# Engineering an antibody Fv against a CHY-type domain protein

The target was a CHY-type domain-containing protein from the Terrabacteria group.

Target sequence: MPKVYGATVDQETRCTHYNTPFDVIAIKFKCCHKYYPCFKCHNESEKHRPKRWHSDEFDERAILCGVCGYEMPIETYMMTESCPECEAHFNNRCKFHYHHYFEI

Starting Fv, numbered sequentially along each chain: VH: QVQLQQSGPRLVRPSQTLSLTCAISGDSDSSSVNFDSWIRQSPSRGLEWLGRTFYARGWKNDYAVSVKSRITVNPDTSRNQFTLQLNSVTPEDTALYYCARKIMTRYQLPSPFVYWGQGTLVTVSS VL: QSALTQPASVSGSPGQSITISCTGTSSDLLLILLVSWYQQHPDKAPKVLLYEVKYRHSGVSSRFSGSKSGNTASLTISGLQAEDQADYHCSSKENPRETVFGGGTKLTVL

Folding the sequences together gives this model.
């Protein structure tokens, strides 16, 4: 499992900001290539302005399933509500935060 | 380096249970999730995934729809093994059986079925 | 019938490039994105070449490349060599929990 930075509260990448049973993903930030559970964790830990992944970069493996360690391309993540490998269910409300990570 | 060694009978009579064992040896990263599968191959159906076992929030199984009513895949962590049981076999279950492992680990790309057993040809016949 | 369709056979001459297709039979967009390719020589277990369409497994020659278009993933072998004569299998995930394989493609090097 890649190292996950920020205010994590368990081994499934939940953090102090988002810790429901479905908050099991971490995002690799384009600006620093580090995994954080959410944009708040990134912005609290880093001083640089976050950079977003452009749509021509959505084949980058930038989404981590905290349950099984599968790293998936952004485009794969956007097409599923669960991990393609272990079927752990993702939080459906994460799409409302995509604009923090991805240029849509 | 991970190695998979298969064992089990090569002849099984119709209606009996096919049982195979896959023994795992070599170094593994304790922080990784291992997906351990059984896959069979026949001239008429090619490669056919049968099922898997893995540990993520407890032991879990997934089985192919075609065999779901007849299959069990079990881990045996005390012996570093996993097993296949396929009940009520018919001659159509005659195939070359493989065990295979997928590993999800840090610092490695997602690992498709990289590790395979040597294969066990199982004949189902009277 | 498998969710993935491959041609039964393809052939080529040494030095040529060939392409093997793997076409999904459903509208599931993830089916193609999760395609892996395996090479299998006679009496040997399959050996992984590519995963998730285009990524080469460690140690696999750059002569093997992968791509996708629409509902089809493709394996391309450039600079064909006699040792490339083998069976080639694509695989993917159907309904995330079930792995499926294509029917396989026999490559003959003439």
């Amino acid at each position: 499992m890649p190292k996950v930075y920020g205010a994590t509260v368990d081994q499934e990448t939940r953090c102090t900001h988002y810790n429901t049973p479905f908050d099991v993903i971490a995002i690799k930030f384009k600006c620093c290539h580090k995994y954080y559970p959410c944009f708040k964790c990134h912005n609290e830990s880093e001083k640089h302005r976050p950079k977003r992944w452009h749509s021509d970069e959505f084949d980058e493996r930038a989404i981590l399933c905290g349950v099984c360690g599968y790293e998936m391309p952004i485009e794969t993540y956007m097409m599923t509500e669960s991990c393609p490998e272990c079927e752990a269910h993702f939080n459906n409300r994460c799409k409302f935060h995509y604009h923090h990570y991805f240029e849509i | 380096q991970v190695q998979l060694q298969q064992s089990g009978p090569r002849l099984v009579r119709p209606s009996q249970t096919l049982s195979l064992t896959c023994a795992i040896s070599g170094d593994s990263d304790s922080s990784s999730v291992n997906f351990d599968s059984w896959i069979r191959q026949s001239p008429s159906r090619g490669l056919e995934w049968l099922g898997r076992t893995f540990y993520a929030r407890g032991w879990k199984n997934d089985y192919a729809v075609s065999v779901k009513s007849r299959i069990t895949v079990n881990p045996d962590t005390s012996r570093n093994q996993f097993t296949l049981q396929l009940n009520s076999v018919t001659p159509e279950d005659t195939a070359l059986y493989y065990c295979a492992r997928k590993i999800m680990t840090r610092y490695q790309l997602p690992s498709p079925f990289v590790y395979w057993g040597q294969g066990t040809l199982v004949t189902v016949s009277s | 019938q498998s969710a993935l369709t491959q041609p039964a056979s393809v052939s080529g001459s040494p030095g040529q490039s060939i392409t093997i297709s793997c076409t999904g039979t459903s509208s599931d967009l993830l089916l193609i994105l999760l395609v892996s390719w395996y090479q299998q020589h006679p009496d040997k277990a399959p050996k992984v070449l590519l995963y998730e369409v285009k990524y080469r497994h460690s140690g696999v020659s750059s002569r093997f490349s992968g791509s996708k278009s629409g509902n089809t993933a493709s394996l391309t072998i450039s600079g064909l060599q006699a040792e490339d004569q083998a069976d080639y299998h694509c695989s993917s995930k159907e309904n995330p929990r079930e792995t499926v394989f294509g029917g396989g493609t026999k490559l003959t090097v003439l």

Every structure and binding verdict here was predicted by computer, and none was measured.

## Trial 1: light-chain R97S

In predicted binding, light-chain R97S was neither a gain nor a loss against the starting baseline. In CDR-L3, serine swapped arginine's salt bridge to target E87 for hydrogen bonds with that residue, which may have compensated. The change was not kept.

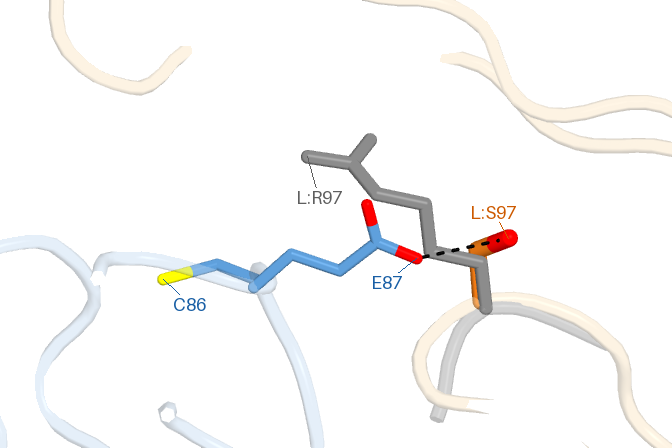
Light-chain R97S near target C86 and E87, with the old side chain gray, the new one orange and target residues blue. Only one of the repeated predictions is pictured each time, with dashes for its possible hydrogen bonds; the text counts only contacts that most of the models share.

## Trial 2: heavy-chain F54Y

With heavy-chain F54Y, binding was expected to be poorer. The CDR-H2 phenylalanine had rested against target C86, and the variant could not be placed reliably. Burying an extra hydroxyl may have been costly, so F54 stayed.

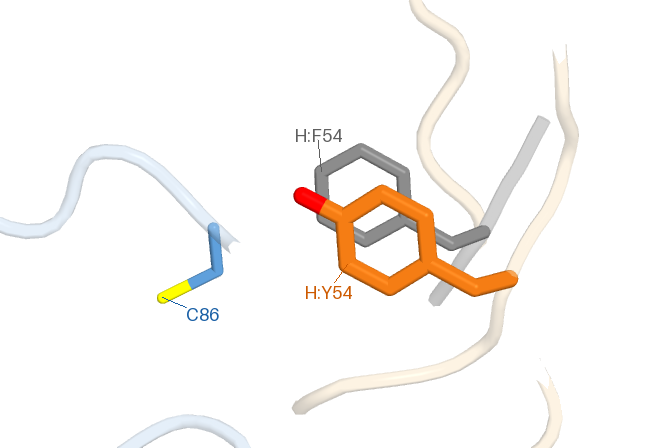
Heavy-chain F54Y beside target C86.

## Trial 3: heavy-chain R106Q+L109S

Heavy-chain R106Q+L109S, both in CDR-H3, strengthened predicted binding. Glutamine loosened arginine's contact with target M1 and P2, while serine settled against target E71 after leucine had only grazed target R61. A small polar residue may have fitted better there, but neither change was tested alone. The pair entered the baseline.

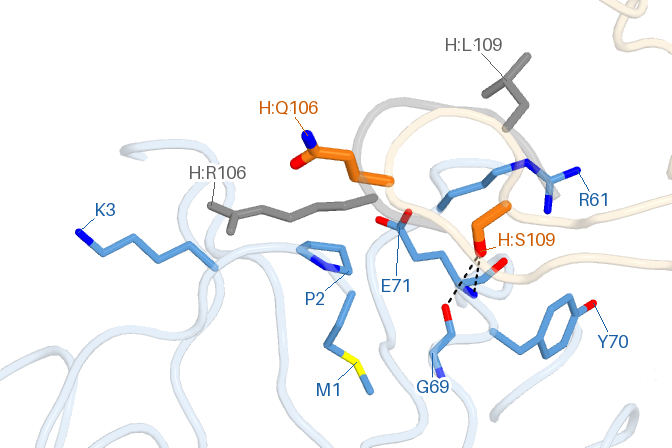
Heavy-chain R106Q+L109S with target M1, P2, R61 and E71.

## Trial 4: heavy-chain V33M+R52K, light-chain K93A

The binder bearing heavy-chain V33M+R52K and light-chain K93A was predicted to underperform the baseline badly. Heavy-chain V33 (CDR-H1) had touched target C68, and heavy-chain R52 (CDR-H2) had hydrogen-bonded to the target's E85 backbone. Light-chain K93 (CDR-L3) had held the target's P84 backbone and E85 charge, which alanine cannot do. No dependable pose emerged, and all three were dropped.

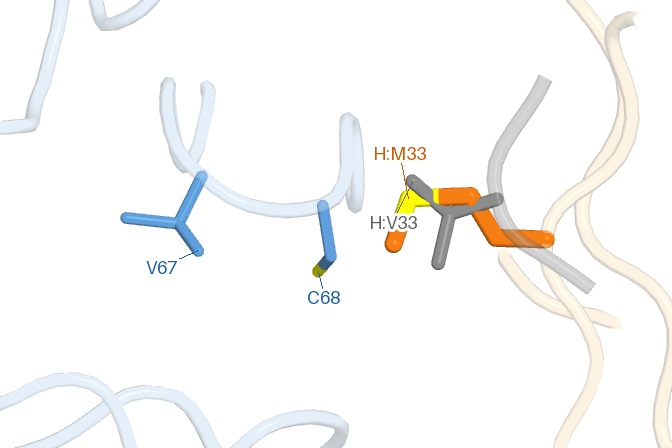
Heavy-chain V33M with target V67 and C68.

## Trial 5: heavy-chain S109Y, light-chain Y55Q+R97Y

So here's the deal with heavy-chain S109Y plus light-chain Y55Q+R97Y: predicted binding was far worse. The changes disturbed serine's fit against target E71, the CDR-L2 tyrosine's contacts with target D59 and R61, and arginine's salt bridge to target E87. The new pose was uncertain and no single change could be blamed, so all were discarded.

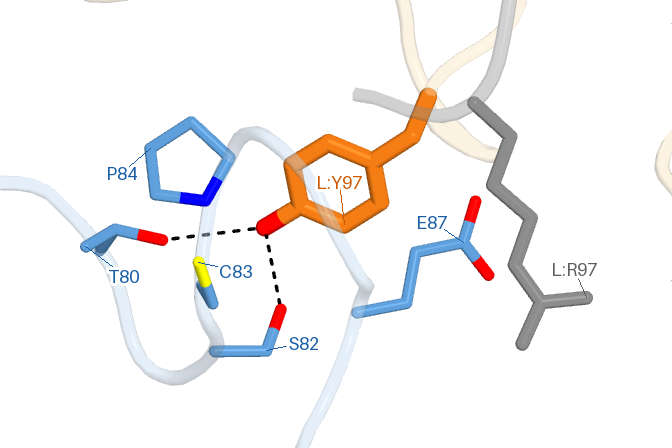
Light-chain R97Y with target T80, S82, P84 and E87.

## Trial 6: heavy-chain M104I

In modelled binding, heavy-chain M104I was an improvement over the baseline. Both CDR-H3 side chains lay against target C68, G69, Y70 and E85, while light-chain L30 gained contact with target T80. Isoleucine is branched and less flexible, so it plausibly filled the same space while giving up less freedom. It was kept.

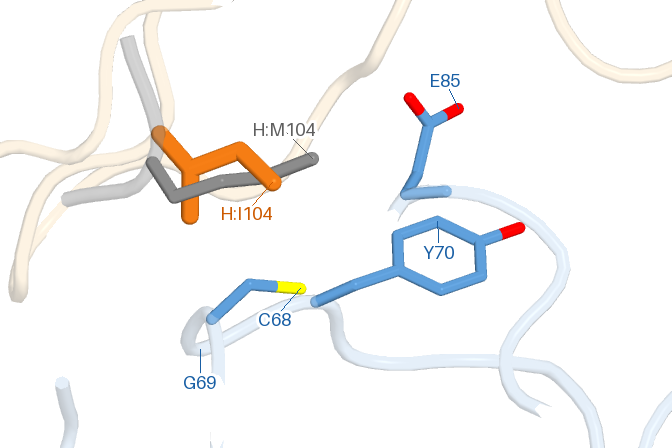
Heavy-chain M104I with target C68, G69, Y70 and E85.

## Trial 7: heavy-chain F35Y+R57Y

With heavy-chain F35Y+R57Y, binding was expected to be much poorer. F35 in CDR-H1 had nestled against target C68, E85 and C86, and R57 in CDR-H2 had touched target V67 and paired with target E12. With no trustworthy pose, a buried hydroxyl and a lost charge both remained suspects. Neither change was kept.

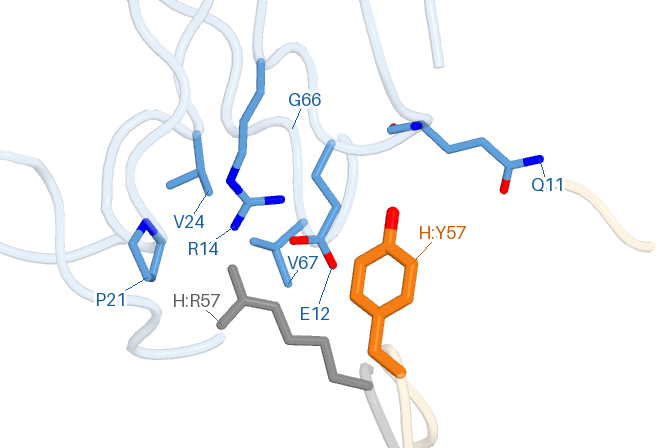
Heavy-chain R57Y, overlaid on the earlier pose, with target E12, R14 and V67.

## Trial 8: light-chain E52V

Light-chain E52V, in CDR-L2, weakened predicted binding. Glutamate had made a salt bridge to target R61 and a hydrogen bond to target Y70, whereas valine only leaned on target P73. New salt bridges elsewhere apparently did not offset losing a polar partner here, and the baseline stood.

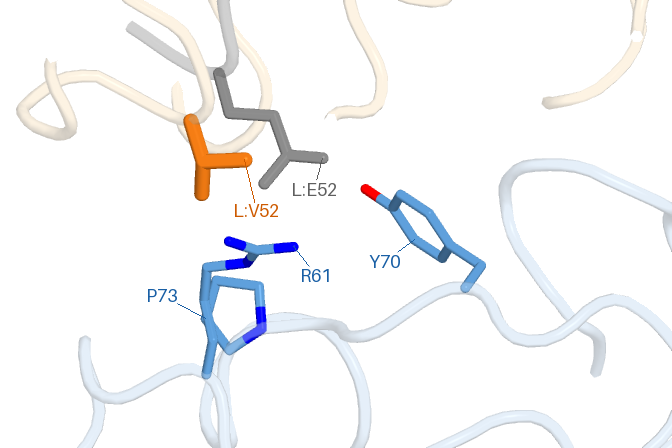
Light-chain E52V with target R61, Y70 and P73.

## Trial 9: light-chain L33A

The binder bearing light-chain L33A underperformed the baseline in the prediction. The CDR-L1 leucine had covered target E75 and M79, but alanine only brushed target T76 and M79. A methyl group was probably too short to cover this helix, so leucine stayed.

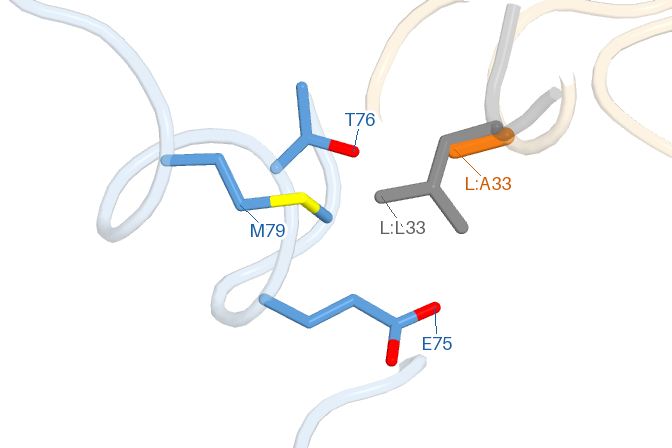
Light-chain L33A with target E75, T76 and M79.

## Trial 10: heavy-chain Q106I, light-chain L30A+E52W

Here's how heavy-chain Q106I plus light-chain L30A+E52W went: computed binding was far worse. The Fv docked differently, with heavy-chain 106 moving from target M1 to T76 and P84. Light-chain 30 (CDR-L1) lost target T76, M79 and T80, and light-chain 52 lost target R61 and Y70. Removing those anchors may have let the Fv shift, and the set was rejected.

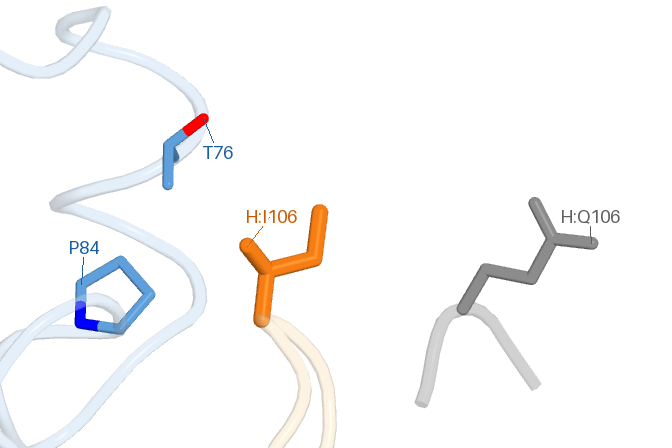
Heavy-chain Q106I with target T76 and P84, the old binder overlaid on the new pose.

## Trial 11: light-chain Y55R

For predicted binding, light-chain Y55R was a step up from the baseline. Arginine preserved the hydrogen bond to the target's D59 backbone and the contact with target R61, despite their like charges. Light-chain E52 also shifted its packing from target Y70 to P73. The contacts did not clearly explain the gain, but R55 was carried forward.

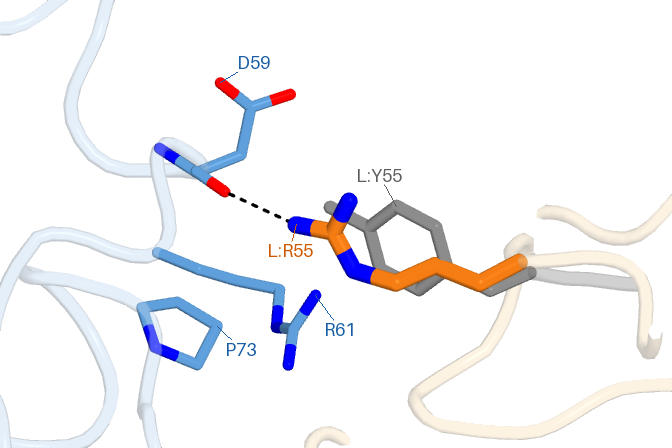
Light-chain Y55R with target D59, R61 and P73.

## Trial 12: light-chain L34T

With light-chain L34T, binding was expected to be far poorer. The CDR-L1 leucine had sat against target P84, which threonine hardly reached, and light-chain L30 lost target T76 and M79. The proline ring seemed to need a larger nonpolar partner, so L34 remained.

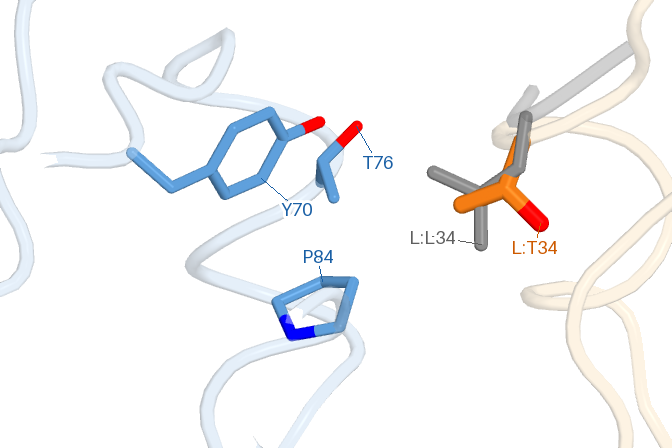
Light-chain L34T with target Y70, T76 and P84.

## Trial 13: light-chain R55K+R97G

Light-chain R55K+R97G weakened modelled binding. Lysine still bonded to the target's D59 backbone, but lost its packing with target R61 while staying near that positive charge. Glycine retained only a backbone hydrogen bond to target E87. Either loss could have mattered, and both changes were dropped.

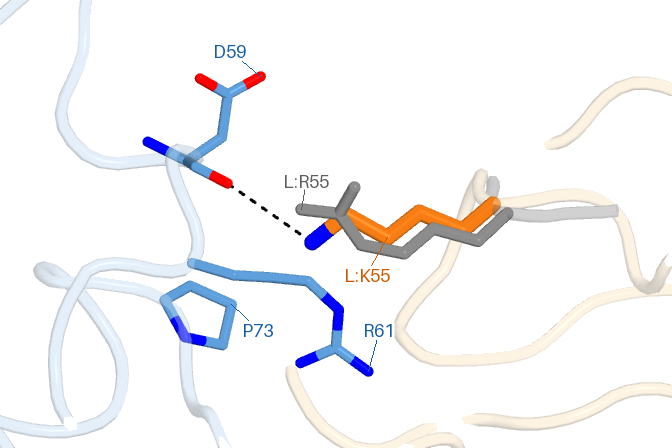
Light-chain R55K with target D59, R61 and P73.

## Trial 14: heavy-chain S109W

The binder bearing heavy-chain S109W was predicted to fall far short of the baseline. Serine had hydrogen-bonded with target R61 and the backbone of target G69 and E71. Tryptophan found no stable contact, and light-chain K93 lost its salt bridge to target E85. The ring was probably too bulky, so serine stayed.

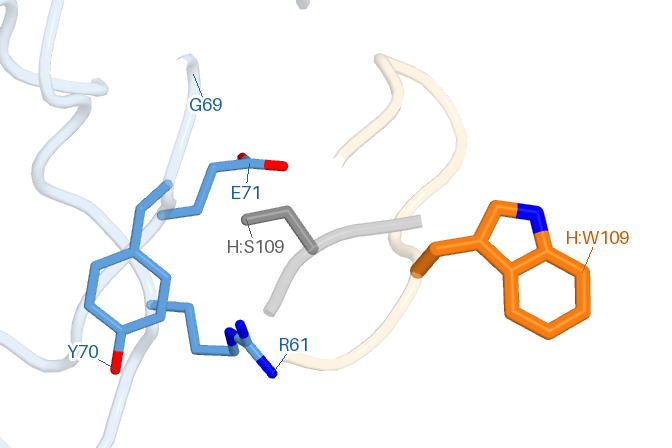
Heavy-chain S109W with target R61, G69, Y70 and E71.

## Trial 15: heavy-chain A56V, light-chain E52Q+R97S

So here's the deal with heavy-chain A56V plus light-chain E52Q+R97S: predicted binding was better. In CDR-H2, valine reached target C86, where alanine had only skimmed target V67. Glutamine gave up the salt bridge to target R61, but kept the hydrogen bond to target Y70 and added one to the target's E71 backbone.

Serine largely released target E87, while heavy-chain R52 gained salt bridges to target E85 and E87, and light-chain L30 lost its contacts. All three changes entered the baseline, with no way to divide the credit.

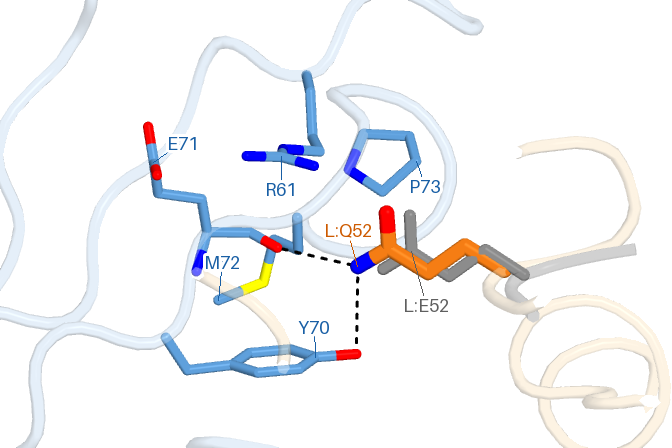
Light-chain E52Q with target R61, Y70, E71 and P73.

## Trial 16: heavy-chain R57T, light-chain S97N

In predicted binding, heavy-chain R57T plus light-chain S97N was a large step backward. Threonine lost arginine's salt bridge to target E12 and its contact with target V67. Asparagine moved against target E87, whose salt bridge with heavy-chain R52 disappeared. Lost charge pairing was a plausible cause, and the baseline held.

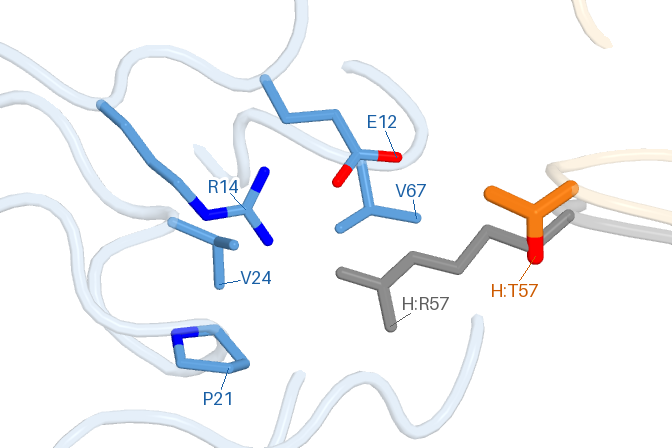
Heavy-chain R57T with target E12, R14 and V67.

## Trial 17: heavy-chain R52H+S109K

With heavy-chain R52H+S109K, binding was expected to be much poorer. No reliable pose was found. The shorter, mostly neutral histidine probably could not replace arginine's salt bridges to target E85 and E87, and lysine may have crowded serine's spot at target E71. Both were discarded.

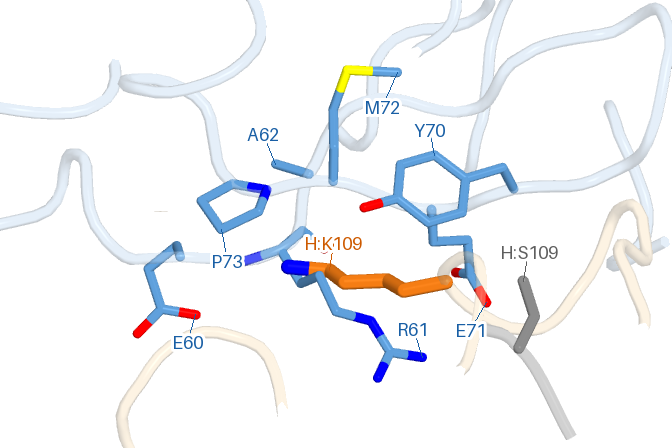
Heavy-chain S109K, overlaid on the earlier pose, with target R61, Y70 and E71.

## Trial 18: heavy-chain V56F

Heavy-chain V56F sharply weakened predicted binding. Valine had fitted against target C86, whereas the variant could not be docked with confidence. The site apparently had room for a small branched side chain but not a ring, so valine stayed.

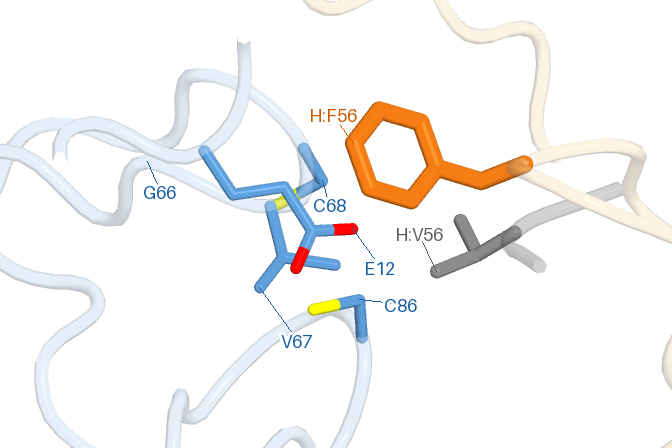
Heavy-chain V56F, overlaid on the earlier pose, with target V67, C68 and C86.

## The final design

The best design came from trial 15 and was predicted to bind far better than the start, with a confidently modelled interface. It carried heavy-chain A56V+M104I+R106Q+L109S and light-chain E52Q+Y55R+R97S.

Final sequence: VH: QVQLQQSGPRLVRPSQTLSLTCAISGDSDSSSVNFDSWIRQSPSRGLEWLGRTFYVRGWKNDYAVSVKSRITVNPDTSRNQFTLQLNSVTPEDTALYYCARKIITQYQSPSPFVYWGQGTLVTVSS VL: QSALTQPASVSGSPGQSITISCTGTSSDLLLILLVSWYQQHPDKAPKVLLYQVKRRHSGVSSRFSGSKSGNTASLTISGLQAEDQADYHCSSKENPSETVFGGGTKLTVL

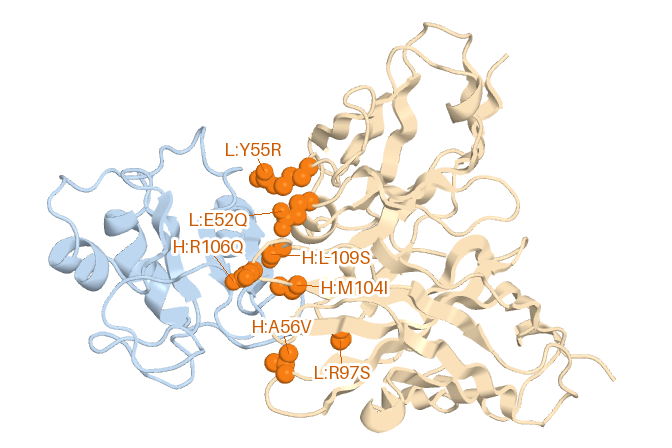
The final complex, with the target pale blue, the binder pale orange and side chains that differ from the start as orange spheres.

## What this target wanted

The predictions favored snug nonpolar cover over target C68, Y70 and C86, supplied by heavy-chain V33, F35, F54, V56 and I104. They also favored leucines at light-chain 33 and 34, against the target's helix and P84.

Around that core, the best model placed positive charges opposite target acids: heavy-chain R52 and K102 and light-chain K93 at E85, heavy-chain R57 at E12, and light-chain K54 at D59. The predictions also preferred arginine at light-chain 55, a hydrogen-bonding partner for target Y70 at light-chain 52, and a small serine at heavy-chain 109. The charge at light-chain 97 appeared dispensable.

Single changes argued against bulky rings at heavy-chain 56 and 109, a hydroxyl on heavy-chain F54, valine at light-chain 52, and shortening light-chain L33 or L34. Replacing heavy-chain R52, heavy-chain R57 or light-chain K93 also looked risky, though those were only tested in combinations.